Reshaping a nanobody against TnsA

The starting design was a 122-residue nanobody set against a mostly helical patch of TnsA, the endonuclease subunit of a heteromeric transposase from Gammaproteobacteria. Every structure and binding effect described here was predicted, and none was measured.

Target sequence: MNFLKKFRRSHVGAVDQQLLLDTLQKLGQSTINQLPAHIFKDKTNVLKGIHQVWALVAKRMIACDLYCPLTAETVIWVNQNDAFVRNI

Starting nanobody: EVQLQASGGGFVQPGGSLRLSCAASGSLSSYYYVGWFRQAPGKEREFVSAINLEDPALSYYADSVKGRFTISRDNSKNTVYLQMNSLRAEDTATYYCAPISVGWSDRGYDYWGQGTQVTVSS

Modelled complex:
């Protein structure tokens, strides 16, 4: 997963992380581009929020189907005890 | 552009209550959320609560204040409130309010303003 490697060290502030995860939990599921648009209104912060969502995917706090293309429309949900690659 | 000023702090005994106000002097049209944050001496600034400006029923609380603090907004004013009940010594801090944007933790003192002091002591 070379795409996700660049996000592994990205910082996500505690407030941003809490709002993103809590919002996603309330929704059940969302997409990469739609989740940050619930929290940040202006286009610049939405784009920065997309980077934060990918960082949370790389940190395994947010789950997605890694066998599908990773795009702005990738479906995401909160990683409870998802076993995508946990055993590796 | 937008200026947010926190007020309403003071001295209170444990178990007491205070109501903080956050007044906006500019437009909040670029934001969905306003948040309350606090910083005790020698500690990092921490999140307290946030409210959605378009749907005030959407609100969030840090676990440490959940059930004791209530965030609200006045529909006729650019003012957000934090009702703090059952106050404890560990709630002693300078309280700040700010619009929620990406990278808030890296912002300098100009972003945060002066804040309002809450002291909970016997």
């Amino acid at each position: 997963m070379n795409f996700l490697k660049k996000f592994r060290r990205s910082h996500v502030g505690a407030v941003d992380q809490q709002l993103l995860l809590d919002t996603l939990q309330k929704l059940g599921q969302s997409t990469i581009n739609q989740l940050p648009a619930h929290i940040f209104k202006d286009k610049t912060n939405v784009l920065k929020g997309i980077h934060q969502v990918w960082a949370l995917v790389a940190k395994r706090m947010i789950a997605c189907d890694l066998y599908c293309p990773l795009t702005a429309e990738t479906v995401i949900w909160v990683n409870q005890n998802d076993a995508f690659v946990r055993n590796i | 552009e937008v200026q947010l000023q926190a007020s309403g702090g003071g001295f209170v005994q444990p178990g007491g209550s205070l109501r903080l106000s956050c007044a906006a002097s500019g437009s909040l049209s670029s934001y969905y959320y306003v948040g309350w944050f606090r910083q005790a001496p020698g500690k990092e600034r921490e999140f307290v609560s946030a409210i959605n400006l378009e749907d005030p029923a959407l609100s969030y609380y840090a676990d440490s204040v959940k059930g004791r603090f209530t965030i609200s907004r006045d529909n006729s004013k650019n003012t957000v409130y934090l009702q703090m009940n059952s106050l404890r010594a560990e709630d002693t801090a300078t309280y700040y309010c700010a619009p929620i944007s990406v990278g808030w933790s890296d912002r300098g003192y100009d972003y945060w303003g002066q804040g309002t002091q809450v002291t909970v002591s016997s």

Residues are numbered sequentially along each chain, not by an antibody scheme. The nanobody's framework residues F37 and F47, with W104 of the CDR3 loop, gathered around target V15. Framework Y60 lay against target L19 and D22 and hydrogen-bonded to T23, while V102 in CDR3 nestled among target F40, N45, K48 and Q52. CDR1 covered the target's H38 to K41, and E54 in CDR2 formed a salt bridge with that same lysine.

The first variant made three CDR3 mutations: S101→Y, V102→H and W104→M. S101 had grazed target D16, F40 and N45, V102 had also made a backbone hydrogen bond to N45, and W104 had covered V15. So edited, the binder was predicted to bind far less strongly. No reliable pose emerged, perhaps because two new rings crowded the surface around target F40.

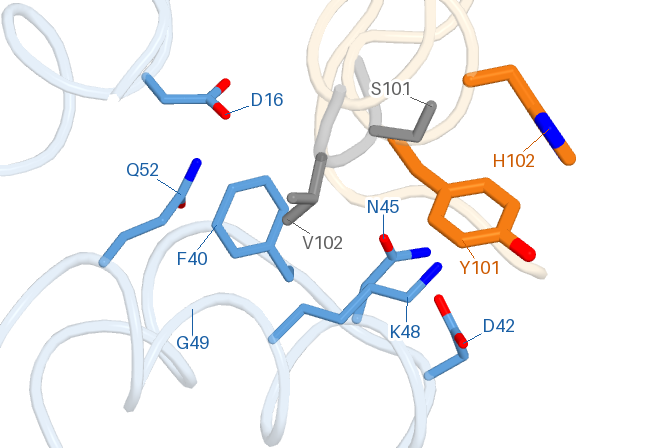
V102→H and S101→Y overlaid on the earlier pose near target F40 and N45, with old side chains gray, new ones orange and target residues blue. Here and below, any dashes link polar atoms that lie close in one sampled model; only those that persist from model to model count as bonds in the text.

Next came S29→F in CDR1, with S101→R and W104→I. S29 had made a backbone hydrogen bond to target K41, S101 had brushed F40, and W104 had rested on V15. Predicted engagement intensified, and this became the best design so far. All three positions kept their contacts. Binder S59 and Y60 now reached target K26 and binder S105 bonded to the backbone of target A14, though V102 lost target Q52. The smaller isoleucine may have let its neighbors settle closer, but no mutation can be credited alone.

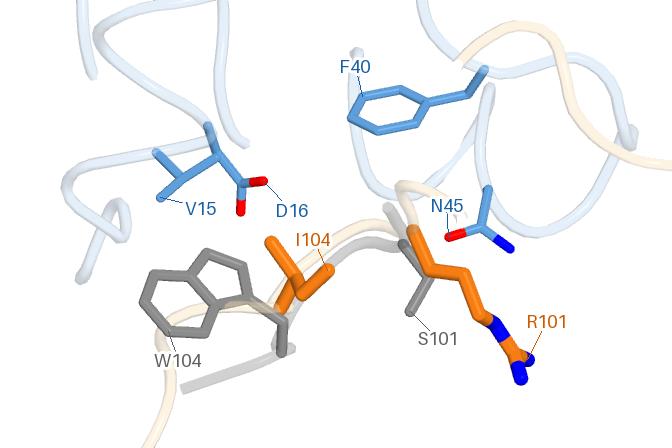
S101→R and W104→I beside target V15, D16, F40 and N45.

On that new base, Y31→W, Y32→D and V102→Y replaced a light touch on target K41, a ring spanning H38 to K41, and the valine against F40. Grafting them on greatly loosened the modelled grip, leaving no dependable pose. Aspartate probably could not replace the ring's packing, and tyrosine may have been too large for the valine's seat.

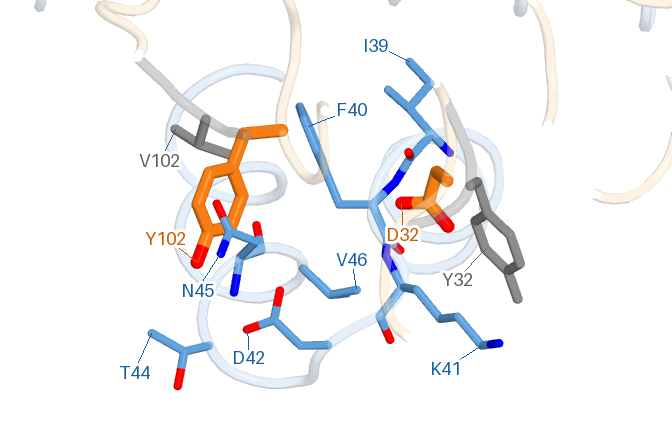
V102→Y and Y32→D overlaid on the earlier pose near target I39, F40, K41 and N45.

Another variant combined Y32→E, E54→W and R101→H. Y32 and E54 had both met target K41, while R101 had skimmed D16, F40 and N45. The binder was predicted to bind much worse and had no clear placement. Giving up aromatic packing and the existing salt bridge together was a plausible cause.

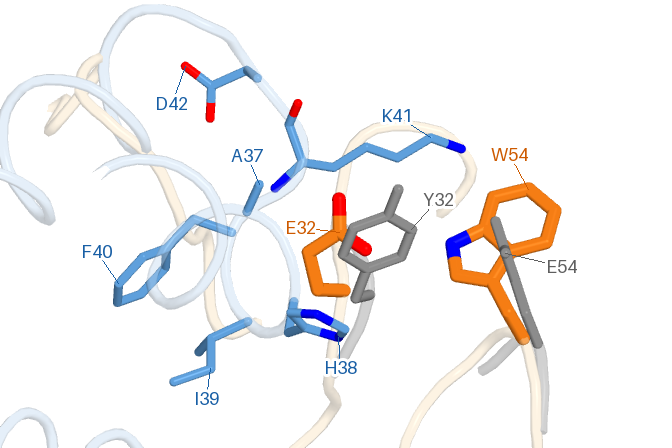
Y32→E and E54→W overlaid on the earlier pose along target A37 to D42.

Y32→R, L58→K, S59→D and R101→S followed. Y32 had lain along target H38 to K41 and R101 had made only glancing contacts. In CDR2, L58 had no steady partner and S59 had a backbone bond to target K26. This version was expected to bind more strongly and became the best design so far. R32 gave up target F40 but kept H38, I39 and K41 and hydrogen-bonded to the backbone of A37. Binder F47 gained target L19, and V102 regained target Q52. Arginine may suit this spot because its long stem can pack while its tip donates a hydrogen bond, although its contribution was not isolated.

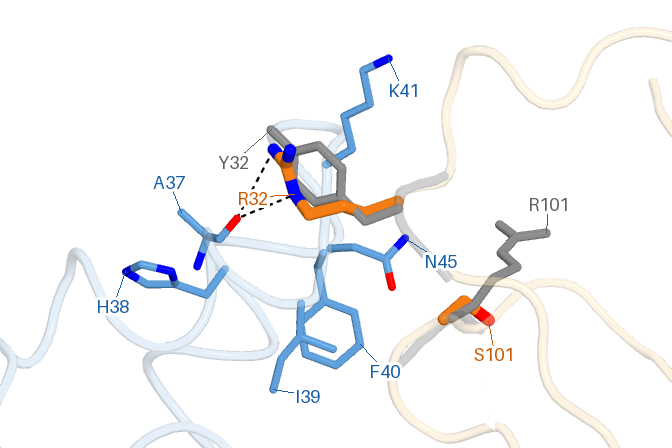
Y32→R and R101→S beside target A37 to K41 and N45.

From there, S30→D, R32→Y and S101→L altered a serine grazing target K41 and D42, the arginine bonded to A37, and the serine near F40. Predicted engagement faded sharply, with no trustworthy pose. Tyrosine had served at 32 before, so suspicion fell on the acid near target D42 or the leucine.

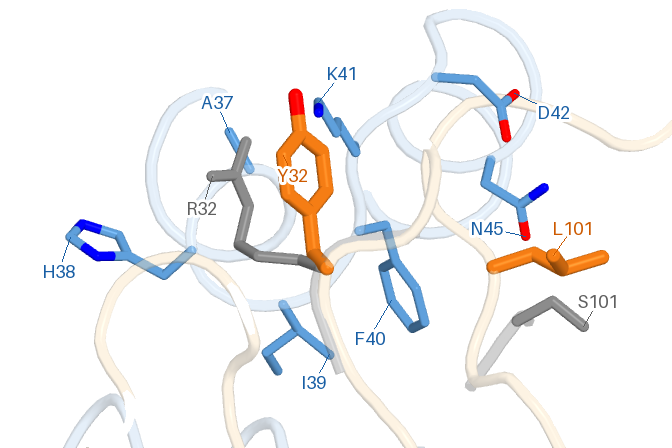
R32→Y and S101→L overlaid on the earlier pose near target A37 to D42.

The next set was R32→Y, E54→S, D59→S and I104→V, at positions that had held target A37, K41, K26 and V15 respectively. It loosened the computed grip greatly. Y32 touched only target I39, S54 and S59 had no steady partners, and V104 merely grazed target D16. Shorter side chains at 54 and 104 probably weakened two separate anchors.

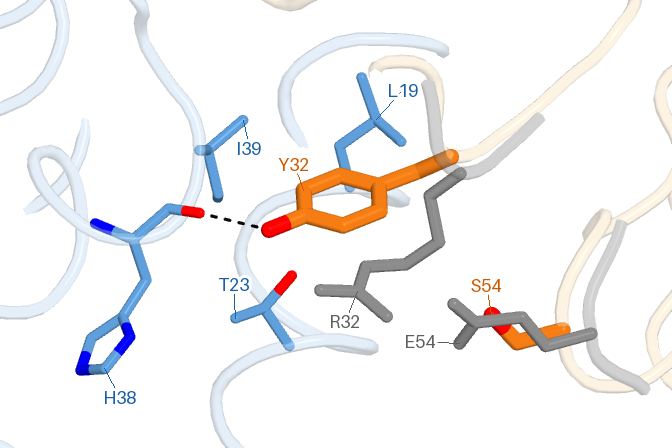
R32→Y and E54→S near target L19, T23, H38 and I39, with the old binder overlaid on the new pose.

R32→T, E54→Q and D106→S changed the partners of target A37, K41 and H11, the last of which D106 in CDR3 had both leaned on and hydrogen-bonded. Binding was predicted to be far worse, and no pose was convincing. All three replacements were polar but neutral, suggesting that polarity alone could not stand in for charge and reach.

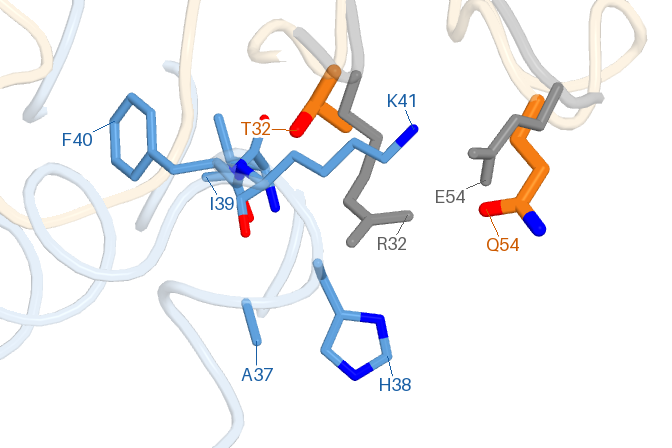
R32→T and E54→Q overlaid on the earlier pose along target A37 to K41.

E54→W, V102→H and D106→T involved the salt bridge to target K41, the packing around F40 and the bond to H11. This binder was expected to bind far less strongly. It found no settled position, possibly because three separate attachment points were disturbed at once.

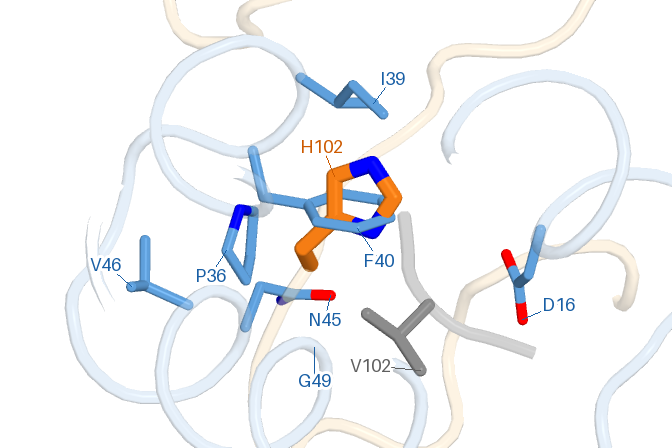
V102→H overlaid on the earlier pose near target I39, F40 and N45.

Then came S30→R, E54→D, D59→F and I104→Y. The old residues had, in order, brushed target K41 and D42, paired with K41, bonded to K26 and covered V15. Modelled engagement faded. D54 kept the salt bridge, F59 kept the backbone bond and binder I100 gained target F40, but Y104 had no steady contact. Losing target V15 there was a likely cost, though size alone would not explain it, since tryptophan had once fitted.

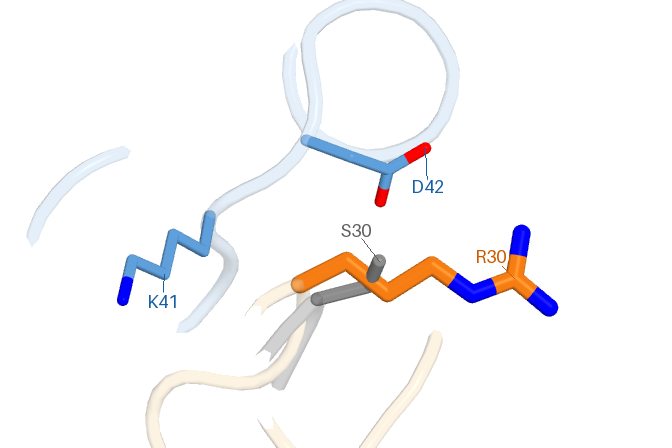
S30→R beside target K41 and D42.

F29→S and R32→Y restored two starting residues, alongside G108→D in CDR3. F29 had bonded to target K41 and R32 to A37, while G108 had no steady partner. The predicted grip was about unchanged, and the variant was not carried forward. S29 kept the backbone bond, Y32 lay on target I39, F40 and K41, and V102 lost target Q52. Apparently neither F29 nor R32 was essential in this setting.

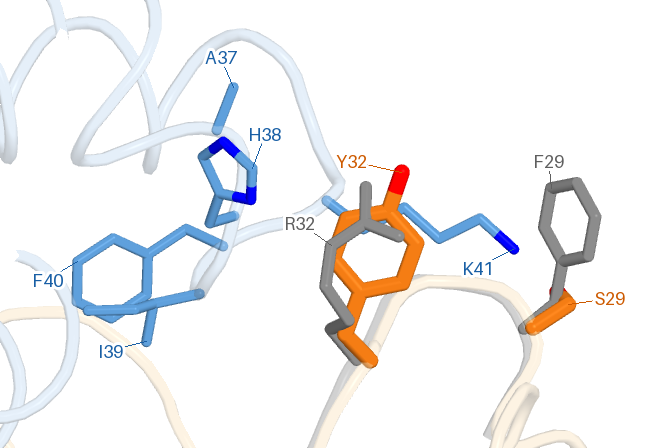
R32→Y and F29→S along target A37 to K41.

R32→Y appeared again with E54→D, K58→I and V102→P. K58 had no steady contact, while the others had engaged target A37, K41 and the F40 to Q52 patch. The binder was computed to bind much worse. D54 now scarcely reached target K41, and P102 lost Q52 and the bond to N45, as might be expected of a residue with no backbone NH. Framework contacts with target V15, L19 and D22 also went, and new bonds from binder I104 and S105 to target D16 evidently did not compensate.

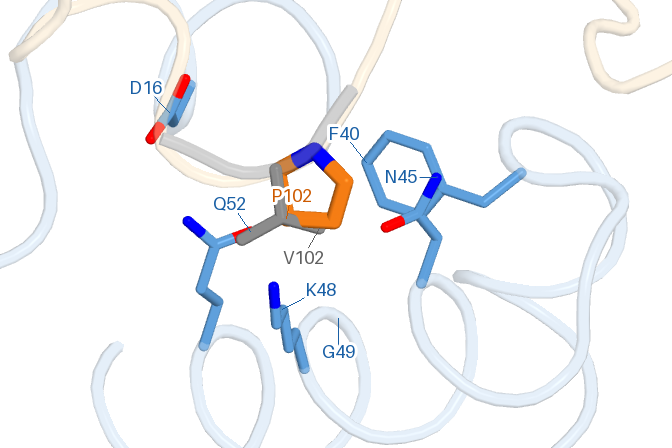
V102→P among target F40, N45, K48 and Q52.

Y31→Q, S105→N and D106→G replaced residues that had skimmed target K41, rested on V15 and bonded to H11. With these mutations, predicted binding was far weaker and the pose uncertain. Glycine removed the side chain facing target H11 and may also have made CDR3 floppier.

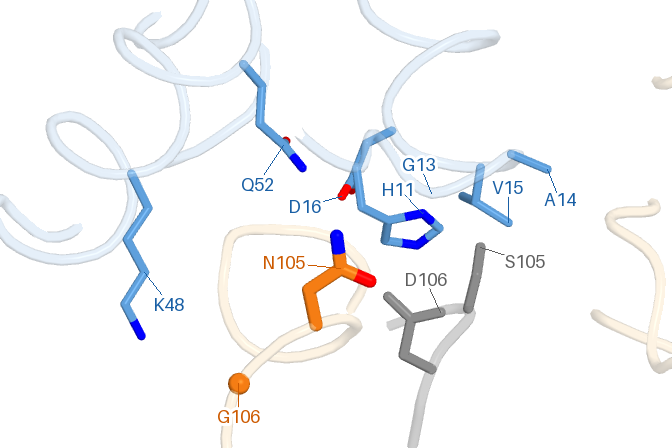
S105→N and D106→G overlaid on the earlier pose near target H11, V15 and D16.

Another variant carried R32→F, D59→N, S101→G and D106→N. S101 had touched the target lightly, and the others had hydrogen-bonded to its A37, K26 and H11. Engagement was predicted to fade steeply, with no credible pose. Asparagine resembles aspartate in shape, so charge at 106 may matter, though the other mutations clouded that reading.

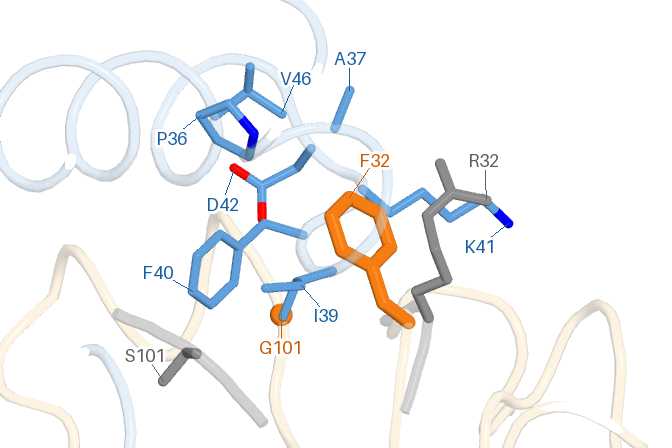
R32→F and S101→G overlaid on the earlier pose near target A37, I39, F40 and K41.

F29→I, I100→L, G103→L and I104→V came next. F29 and G103 had made backbone bonds to target K41 and D16, I100 had grazed L19, I39 and F40, and I104 had covered V15. Adding them greatly loosened the modelled grip. Both backbone bonds survived and L100 pressed against target L19 and I39, but V104 lost target V15, Y60 lost L19, and D106 lost its bond to H11. Extra packing in one place may have displaced contacts elsewhere.

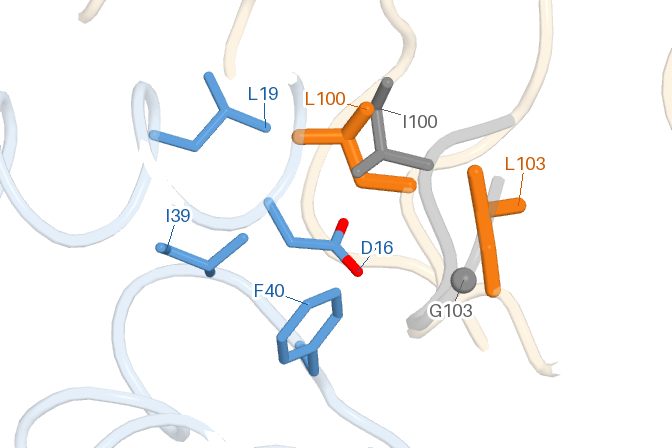
I100→L and G103→L beside target D16, L19, I39 and F40.

F29→S, S101→D, V102→P and D106→S changed residues that had met target K41, the surface around F40 and N45, and H11. The binder was expected to bind far worse and could not be placed reliably. Proline's missing NH and the loss of the acid facing target H11 were plausible contributors.

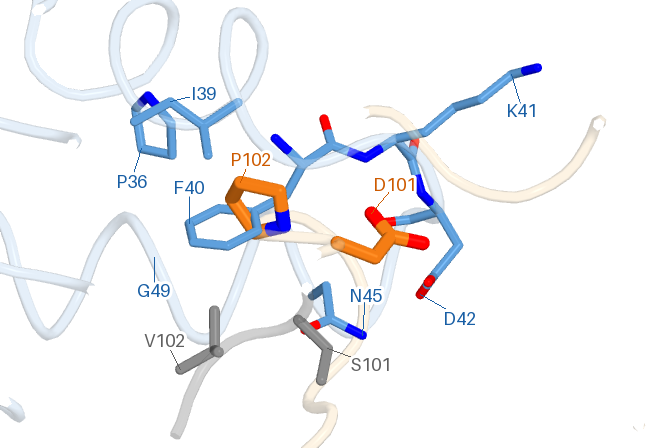
V102→P and S101→D overlaid on the earlier pose near target F40, D42 and N45.

R32→I, Y33→F, I100→Y and I104→M altered three residues bordering target I39 and one on V15. So edited, the binder was predicted to bind far less strongly. All four replacements made packing contacts, yet binder F47 lost target V15 and Y60 lost target L19 and D22. The larger Y100, now against target L19, may have pushed the framework away.

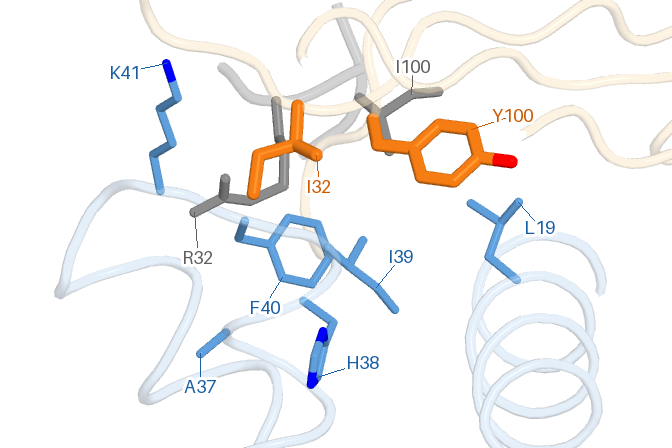
R32→I and I100→Y near target L19 and A37 to K41.

S30→L, S101→I, G103→E and D106→Q replaced two lightly touching serines and the residues bonded to target D16 and H11. Computed engagement fell greatly. The nanobody took a different pose, only brushing target I50 and L70 to A72. A glutamate beside target D16 could have been repelled just as the hold on H11 was disturbed.

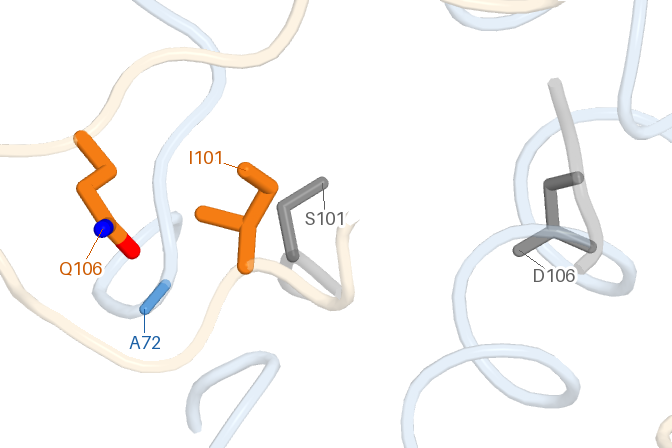
D106→Q and S101→I near target A72, with the old binder overlaid on the new pose.

Y31→I, Y33→F, S101→Q and I104→L changed residues next to target K41, I39, F40 and V15 respectively. They loosened the predicted grip. L104 traded target V15 for a backbone bond to D16, and other new contacts formed with target D16, Q18 and H38. However, binder R32, F47 and Y60 lost their packing against target H38, V15 and L19. The added hydrogen bonds seemingly did not repay the lost hydrophobic contact.

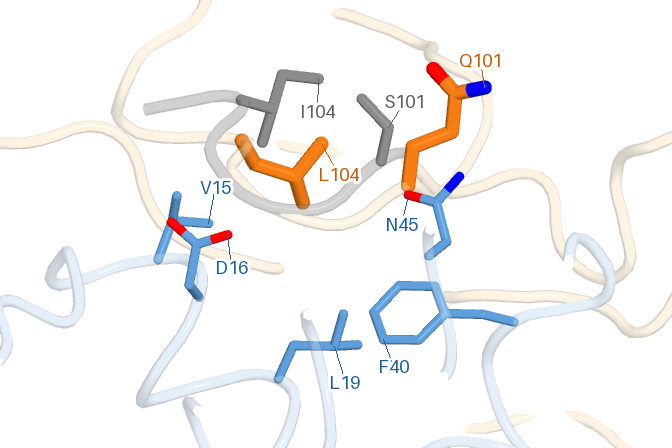
I104→L and S101→Q beside target V15, D16, L19 and F40.

The best design overall was the fifth variant, predicted to bind far better than the start. It carried S29→F, Y32→R, L58→K, S59→D and W104→I, with position 101 back at serine, and its interface was modelled with confidence.

Final nanobody: EVQLQASGGGFVQPGGSLRLSCAASGSLFSYRYVGWFRQAPGKEREFVSAINLEDPAKDYYADSVKGRFTISRDNSKNTVYLQMNSLRAEDTATYYCAPISVGISDRGYDYWGQGTQVTVSS

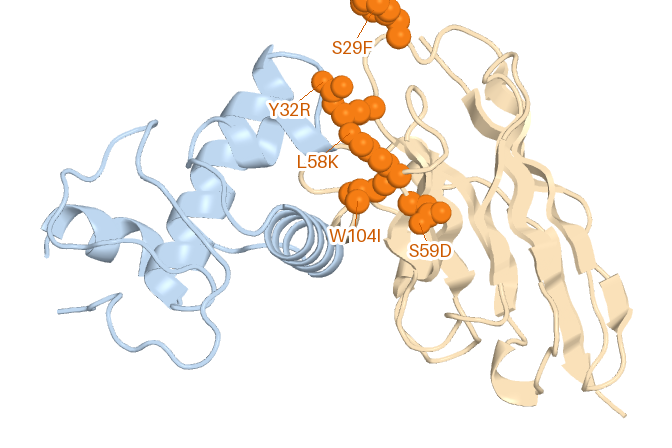
The final complex, with the target pale blue, the binder pale orange and side chains that differ from the start as orange spheres.

The predictions favor a binder that keeps target V15 and L19 covered with hydrophobic side chains: framework F37, F47 and Y60, plus isoleucine at 104. They favor a compact valine at 102, seated against target F40 with its backbone bonded to N45, and glycine at 103 beside target D16. Two binder acids appear to secure the edges, E54 against target K41 and D106 against target H11. Position 32 suits arginine or tyrosine lying along target I39 and K41, while 29 and 59 bond through the backbone and kept those bonds with several side chains.

The predictions argue against rings or proline at 102, acids at 32, replacing E54 or D106, and gaining CDR3 contacts at the expense of framework packing. Because the mutations always came in groups, these preferences are inferred from recurring patterns rather than from single changes.